Engineer: The target is a bacterial plasmid stabilization system protein.

Target sequence: MSYQVTFTEIALKNLKTYPAKDQKLILQKIEQCAENPLNMPNVKKLVNFSPSYRLRAGNYRILFERDDVAKLIDVIDILPRREAYRRRD

Starting nanobody, numbered sequentially: QVQLQESGGGLVQSGGSLRLSCAASRNISDFPFVGWYRQAPGNQRELVASITSGGTIKYVDSVKGRFTISRDIAENTVYLQMNSLNPEDTAVYYCKGLLRENGFIISYWGKGTQVTVSS

Structure prediction before any mutation:
């Protein structure tokens, strides 16, 4: 049984700033995760973090919470991959 | 602009009761789903109880019979009555509401209210 996907306002705002090709990829990866969230590759559980999960989608990270009782994937934010640590700013 | 504000947390002894309130900045009947979630240190945020606009109520097993979710449309508020509290109920409690907008389901979270149950 697939999970329902929800988005915070910030996640949607950020998504809409990305190129259309990237938006399509991100949404496809989120949908794949929602169809089989326990076995989705490229998902990492982050201990003591909120949001608790990270999904990689090309050059982006999708930060989400997973509610197995309500069967929800709540996309908290969508960010470019972290290159900032190499650039020191 | 949609805002949810929790209140009613505090310190209570084991066996005690608290009532949490989630006040919405718009008509609470507009939310197809409102849920209470909680997060203890070191744990994931978990659902506690939910109520849909159609009146369907769900609880996780650990709170059944002790917690009651309800809503008051006139006060624009969703409540969580918590009875027979034990230390394992200690957490920050969050209100979440879902709204449909522009082909998406948008989630809104409150800032949370601390509940501490002493032994």
């Amino acid at each position: 049984m697939s999970y329902q996907v929800t988005f915070t306002e910030i996640a949607l705002k950020n998504l809409k700033t990305y190129p259309a090709k990237d938006q399509k990829l991100i949404l496809q990866k989120i949908e794949q995760c929602a169809e089989n969230p326990l076995n989705m590759p490229n998902v990492k559980k982050l201990v003591n973090f909120s949001p608790s999960y990270r999904l990689r989608a090309g050059n982006y990270r999708i930060l989400f919470e997973r509610d197995d009782v309500a069967k929800l994937i709540d996309v908290i934010d969508i960010l470019p991959r972290r290159e900032a640590y190499r650039r020191r700013d | 602009q949609v805002q949810l504000q929790e209140s009613g947390g505090g310190l209570v002894q084991s066996g005690g009761s608290l009532r949490l309130s989630c006040a919405a900045s718009r008509n609470i009947s507009d939310f197809p789903f409102v849920g209470w979630y909680r997060q203890a240190p070191g744990n994931q945020r978990e659902l506690v109880a939910s109520i849909t606009s159609g009146g369907t109520i769900k609880y996780v097993d650990s709170v059944k019979g002790r917690f009651t979710i309800s809503r008051d449309i006139a006060e624009n508020t969703v409540y969580l009555q918590m009875n027979s509290l034990n230390p394992e109920d200690t957490a920050v409690y969050y209100c979440k509401g879902l709204l449909r907008e522009n082909g998406f389901i948008i989630s809104y979270w409150g800032k949370g209210t601390q509940v501490t149950v002493s032994s």

All structures and effects on binding here come from computational prediction, not measurement.

What does L98F in the binder's CDR3 do to binding?

Analyst: It weakens predicted binding, so L98 stays. Leucine and phenylalanine both rest against the target's strand residue T6, so the larger ring may simply fit less well.

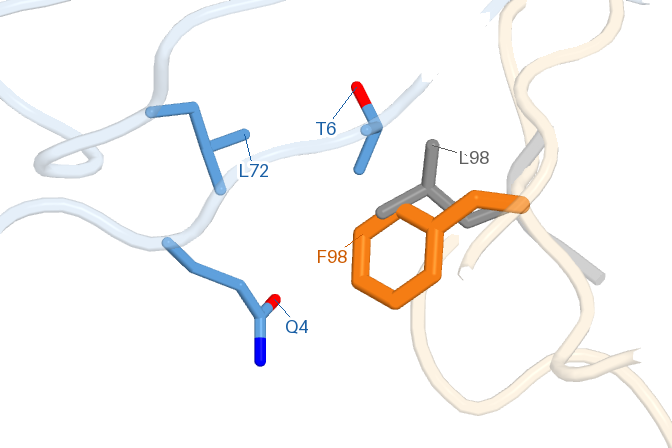
L98F beside target Q4, T6 and L72, with the old side chain gray, the new one orange and target residues blue. Throughout, dashed lines are the polar contacts of just the one model drawn; the description keeps to bonds found in a majority of the models.

Engineer: Is the F104M variant, also in CDR3, a stronger binder?

Analyst: No, it is predicted to be weaker, and F104 stays. Methionine reaches the same target residues, F7 and L12, but a flexible chain probably covers this hydrophobic patch less well than phenylalanine does.

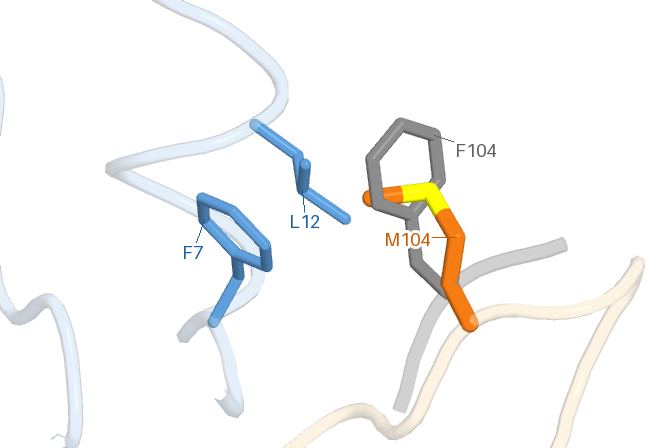
F104M beside target F7 and L12.

Engineer: Does S107T in CDR3 enhance binding?

Analyst: No, it reduces predicted binding and is dropped. Serine hydrogen-bonds to target D74 and pairs backbone to backbone with F7. Threonine keeps those bonds, adds one to T6 and presses against D74. Despite the added contacts, its branch may crowd the backbone pairing.

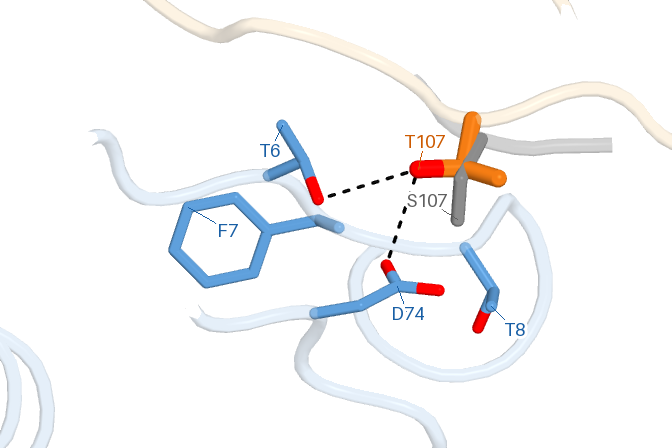
S107T beside target T6, F7, T8 and D74.

Engineer: Is the binder worse after F33W in CDR1 and I106L in CDR3?

Analyst: No, it is predicted to bind better, and this design becomes the running best. Binder 106 moves from target E9 and L12 onto F7, a natural partner for leucine. W33 grazes target A70, where F33 had no lasting contact, and binder Y108 gains a hydrogen bond to E9. Neither substitution can be credited alone.

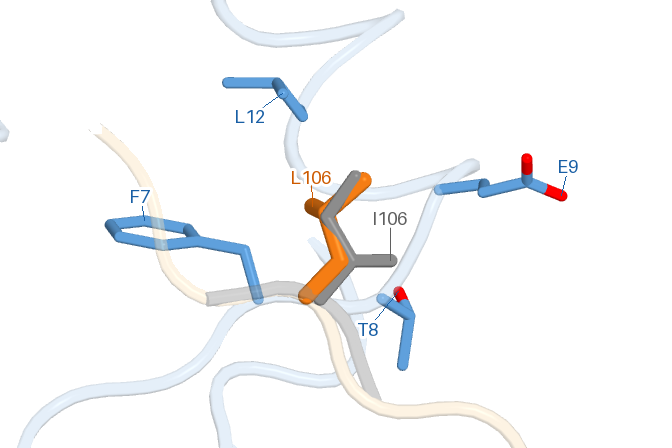
I106L beside target F7, T8, E9 and L12.

Engineer: Where does a design with L98I, F104E and S107R land relative to the running best?

Analyst: Far below it in the predictions, with no reliable binding arrangement. In the running best, L98 touches target T6 and L72, F104 covers F7 and L12, and S107 bonds to F7 and D74. A charge on the hydrophobic patch and a long arginine at the backbone pairing are both plausible causes.

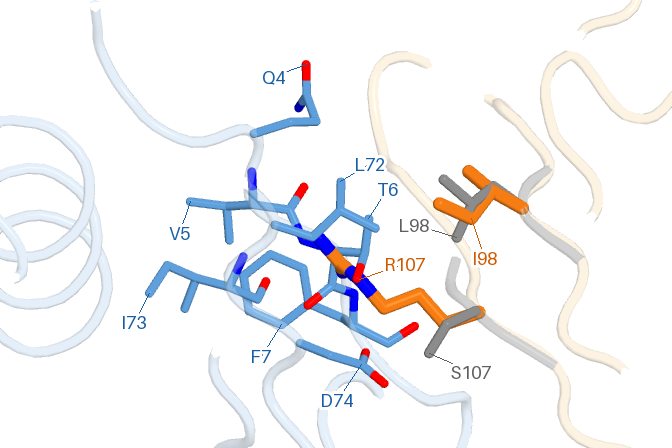
S107R and L98I laid onto the earlier design's pose, near target T6, F7, L72 and D74.

Engineer: What do F104Y and L106F do to binding?

Analyst: They weaken predicted binding. Tyrosine retains the contacts with target F7 and L12, while F106 leaves F7 for E9 and L12. Losing leucine's fit against F7 may matter, as may tyrosine's polar hydroxyl.

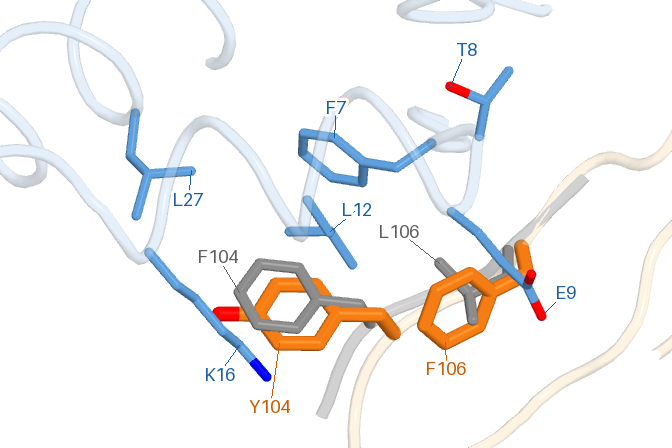
F104Y and L106F near target F7, E9, L12 and K16.

Engineer: Is the variant with I105P and S107F, both in CDR3, a stronger binder?

Analyst: No, it is predicted to be far weaker, and its placement is uncertain. Binder I105 lies against target Q4 and T6 and, like S107, forms a backbone hydrogen bond with F7. Proline has no amide hydrogen and phenylalanine needs room, so either could disrupt that pairing.

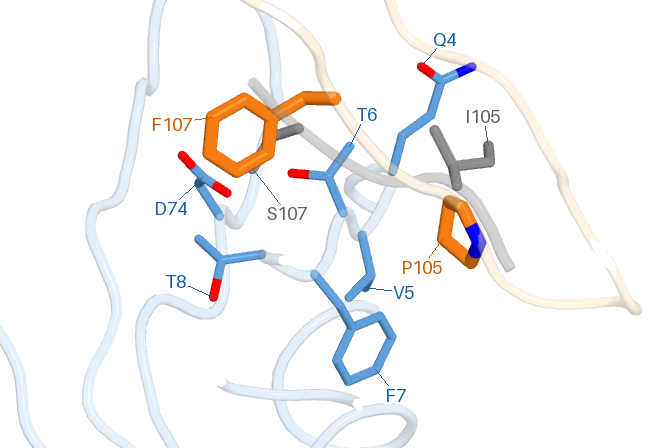
S107F and I105P near target Q4, T6, F7 and D74.

Engineer: Do L98F, S107Y and Y108N, all in CDR3, enhance binding?

Analyst: No, predicted binding falls sharply, and no dependable complex emerges. L98F was already unfavorable alone. Tyrosine adds bulk where serine bonded to target D74, and asparagine may be too short to replace Y108's packing and hydrogen bond with E9.

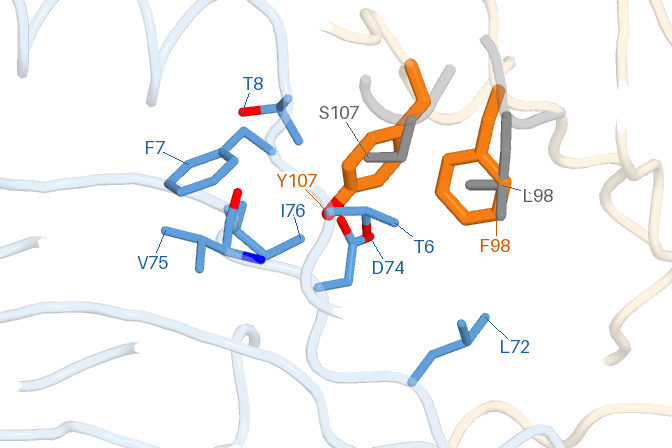
S107Y and L98F laid onto the earlier design's pose, near target T6, F7, L72 and D74.

Engineer: Is the binder worse after V34M in CDR1, K58M in CDR2 and E101Y in CDR3?

Analyst: No, it is predicted to bind better, and all three carry into the new running best. None of the old residues had a stable target contact. Now Y101 lies against the target's helix residue L12 and M58 brushes V69, while M34 still makes no lasting contact. Extra hydrophobic coverage is a plausible reason, though the substitutions are not separated.

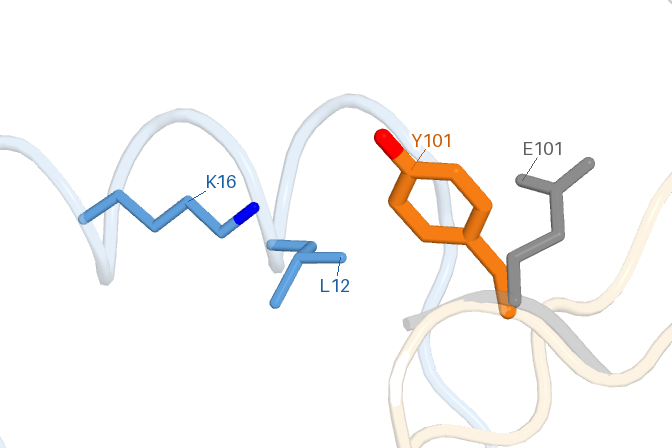
E101Y beside target L12 and K16.

Engineer: Where does S107A land relative to the running best?

Analyst: Above it in the predictions, so it becomes the running best. Alanine keeps the backbone bond to target F7 but gives up serine's bond to D74. Binder W109 also loses its bond to D74, and I105 its contact with Q4. Those losses don't explain a gain, but the larger residues tried at 107 all appear in poorer designs, suggesting that small size matters more than the hydroxyl.

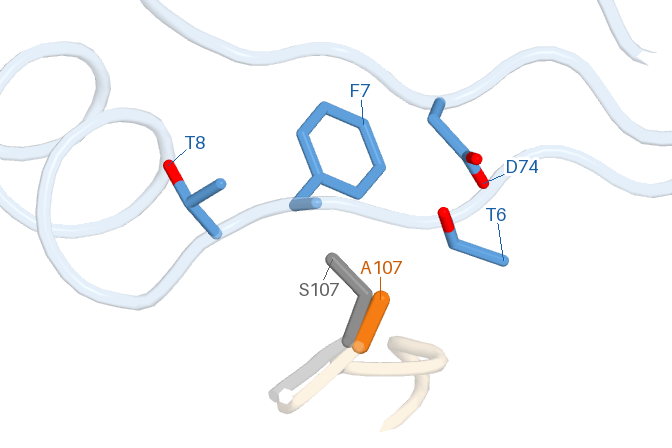
S107A beside target T6, F7, T8 and D74.

Engineer: What do Y101I and I105R do to binding?

Analyst: They greatly weaken predicted binding. Arginine keeps isoleucine's contacts with target T6 and F7 and adds hydrogen bonds to Q4 and the V5 backbone. However, I101 loses tyrosine's contact with L12, and binder L106 slips from F7 toward E9. The new polar bonds apparently don't repay the lost hydrophobic packing.

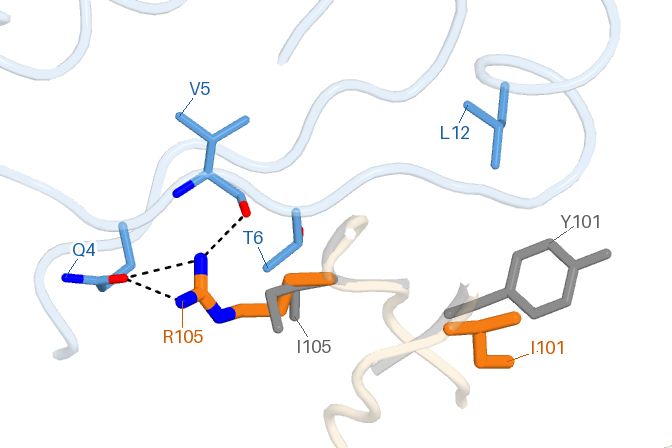
I105R and Y101I near target Q4, V5, T6 and L12.

Engineer: Is the variant with L98F, F104A and I105M a stronger binder?

Analyst: No, it is predicted to be much weaker, with no trustworthy placement. In the running best, F104 spans target F7, L12 and K16, which alanine is too small to do. The residues against T6 also change, so the cause may be shared.

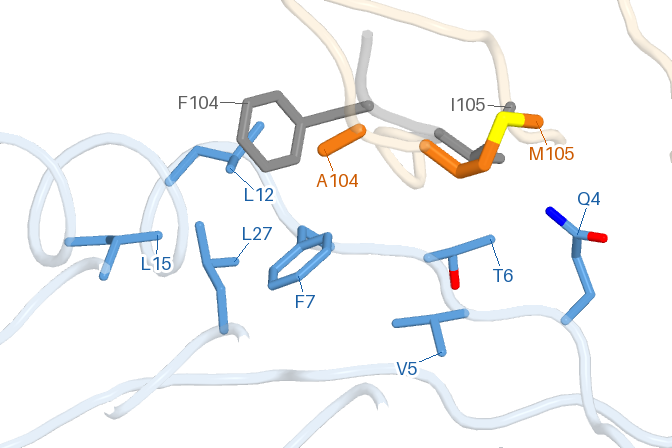
F104A and I105M near target T6, F7, L12 and L15.

Engineer: Do F104V and L106T enhance binding?

Analyst: No, they greatly reduce predicted binding, leaving the arrangement uncertain. F104 and L106 both cover target F7 and L12 in the running best. Shrinking both, and making one polar, probably leaves that patch underfilled.

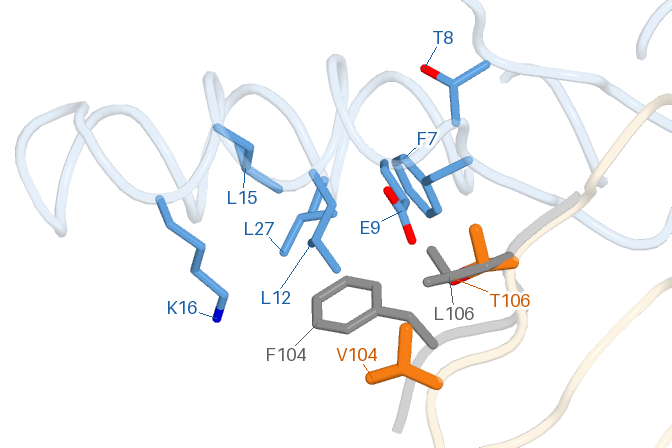
F104V and L106T laid onto the earlier design's pose, near target F7, L12 and K16.

Engineer: Is the binder worse after I105D?

Analyst: Yes, it is predicted to bind worse. Aspartate keeps the contact with target T6 and the backbone bond with F7, and adds a hydrogen bond to Q4. Isoleucine probably suits this strand pairing better, with no charge to strip of water.

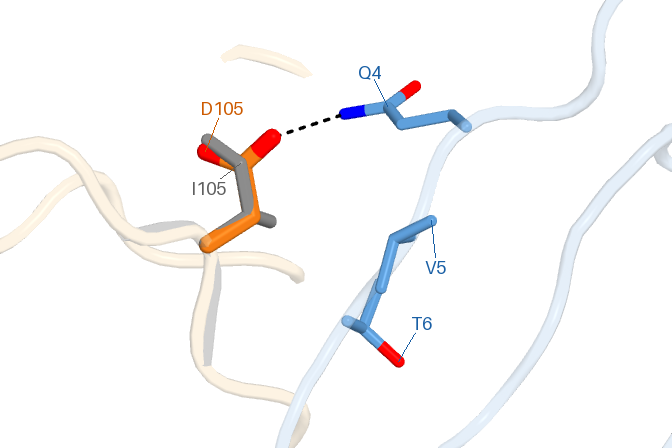
I105D beside target Q4, V5 and T6.

Engineer: Where does a design with F104W and L106I land?

Analyst: Far below the running best in the predictions. Tryptophan keeps target F7, L12 and K16 and reaches L27 too, but I106 holds only L12, losing F7. Binder L98 also loses L72, and Y101 loses L12. The bigger ring may displace its neighbors, though the change at 106 could contribute.

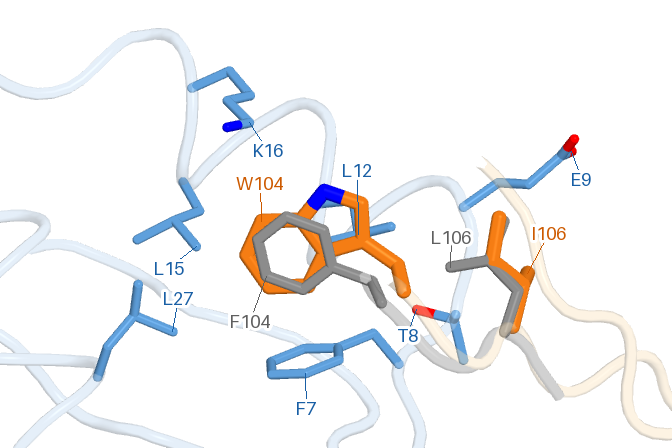
F104W and L106I near target F7, L12, K16 and L27.

Engineer: What do F104L and Y108N do to binding?

Analyst: They weaken predicted binding severely, and the binder finds no clear placement. Both remove aromatic rings, one from target F7, L12 and K16, the other from E9. Either loss could loosen the loop's grip.

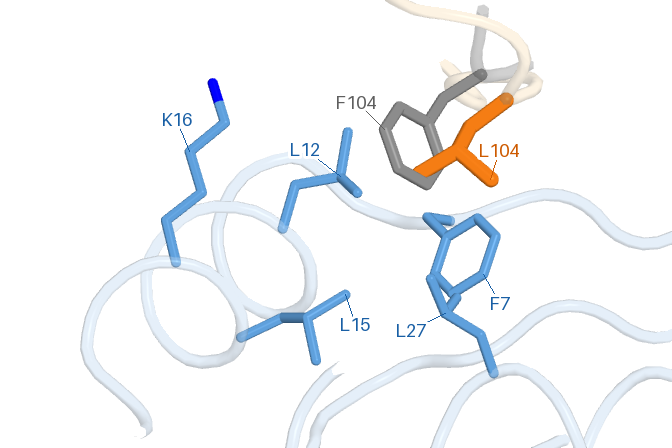
F104L near target F7, L12, L15, K16 and L27.

Engineer: Is the variant with L98K, F104Y and L106V a stronger binder?

Analyst: No, it is predicted to be far weaker, with no reliable complex. Lysine brings a charge to where leucine met target T6 and L72, while the other substitutions alter the cover over F7 and L12. An earlier design with Y104 kept its placement, so lysine or the shorter valine may add to the damage.

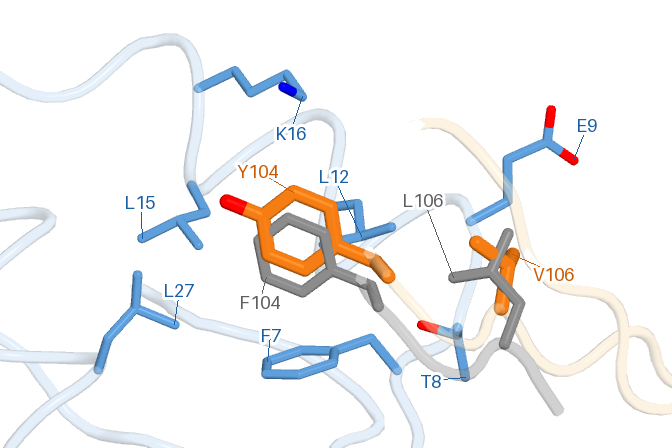
F104Y and L106V near target F7, E9, L12 and K16.

Engineer: Do M58F, Y101Q and F104I enhance binding?

Analyst: No, predicted binding drops steeply and the binder shifts. F58 sits more firmly on target V69 than methionine did, but Q101 loses L12, and I104 keeps L12 while losing F7 and K16. Binder L98 leaves T6 and L72, and L47 leaves A70. New hydrogen bonds from framework Q39, G42 and Q44 to target F49, N48 and Y53 apparently don't compensate.

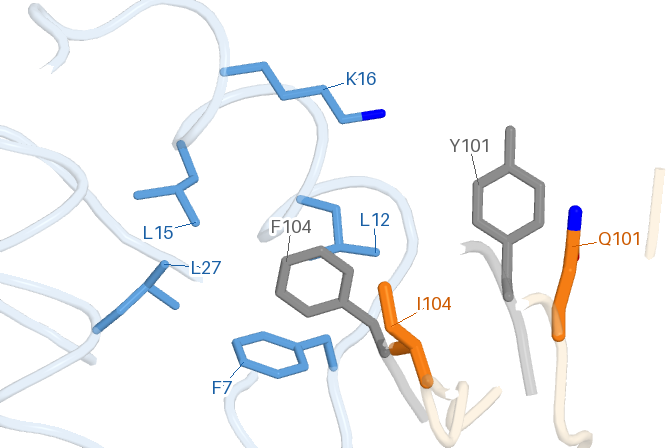
F104I and Y101Q near target F7, L12 and K16.

Engineer: Which design is best overall?

Analyst: The one carrying F33W, V34M, K58M, E101Y, I106L and S107A. It is predicted to bind far better than the start, with a confidently modelled interface.

Final sequence: QVQLQESGGGLVQSGGSLRLSCAASRNISDFPWMGWYRQAPGNQRELVASITSGGTIMYVDSVKGRFTISRDIAENTVYLQMNSLNPEDTAVYYCKGLLRYNGFILAYWGKGTQVTVSS

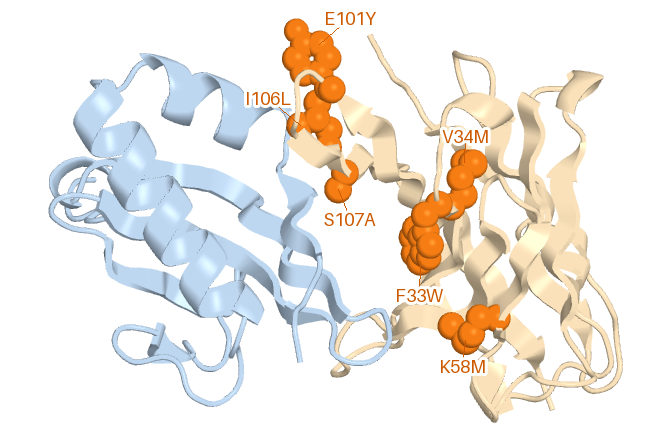
The final complex, with the target pale blue, the binder pale orange and side chains that differ from the start as orange spheres.

Engineer: What does this target want from a binder?

Analyst: The predictions favor a CDR3 that pairs with target F7 through the backbones of 105 and 107, with isoleucine at 105 against T6 and a small alanine at 107. They favor hydrophobic cover over target F7 and L12 from F104 and L106, with Y101 on L12, although the choices at 101 and 106 are supported only by combined substitutions. Every design replacing F104 fares worse.

Around that core, binder L98 fits against target T6 and L72, and Y108 hydrogen-bonds to E9. Binder K96 forms a salt bridge with D74, while framework Y37 bonds to D67 and L47 rests on V69 and A70.

The predictions argue against branching or bulk at 107, phenylalanine at 98, charges at 98, 104 or 105, and trading hydrophobic fit for extra hydrogen bonds.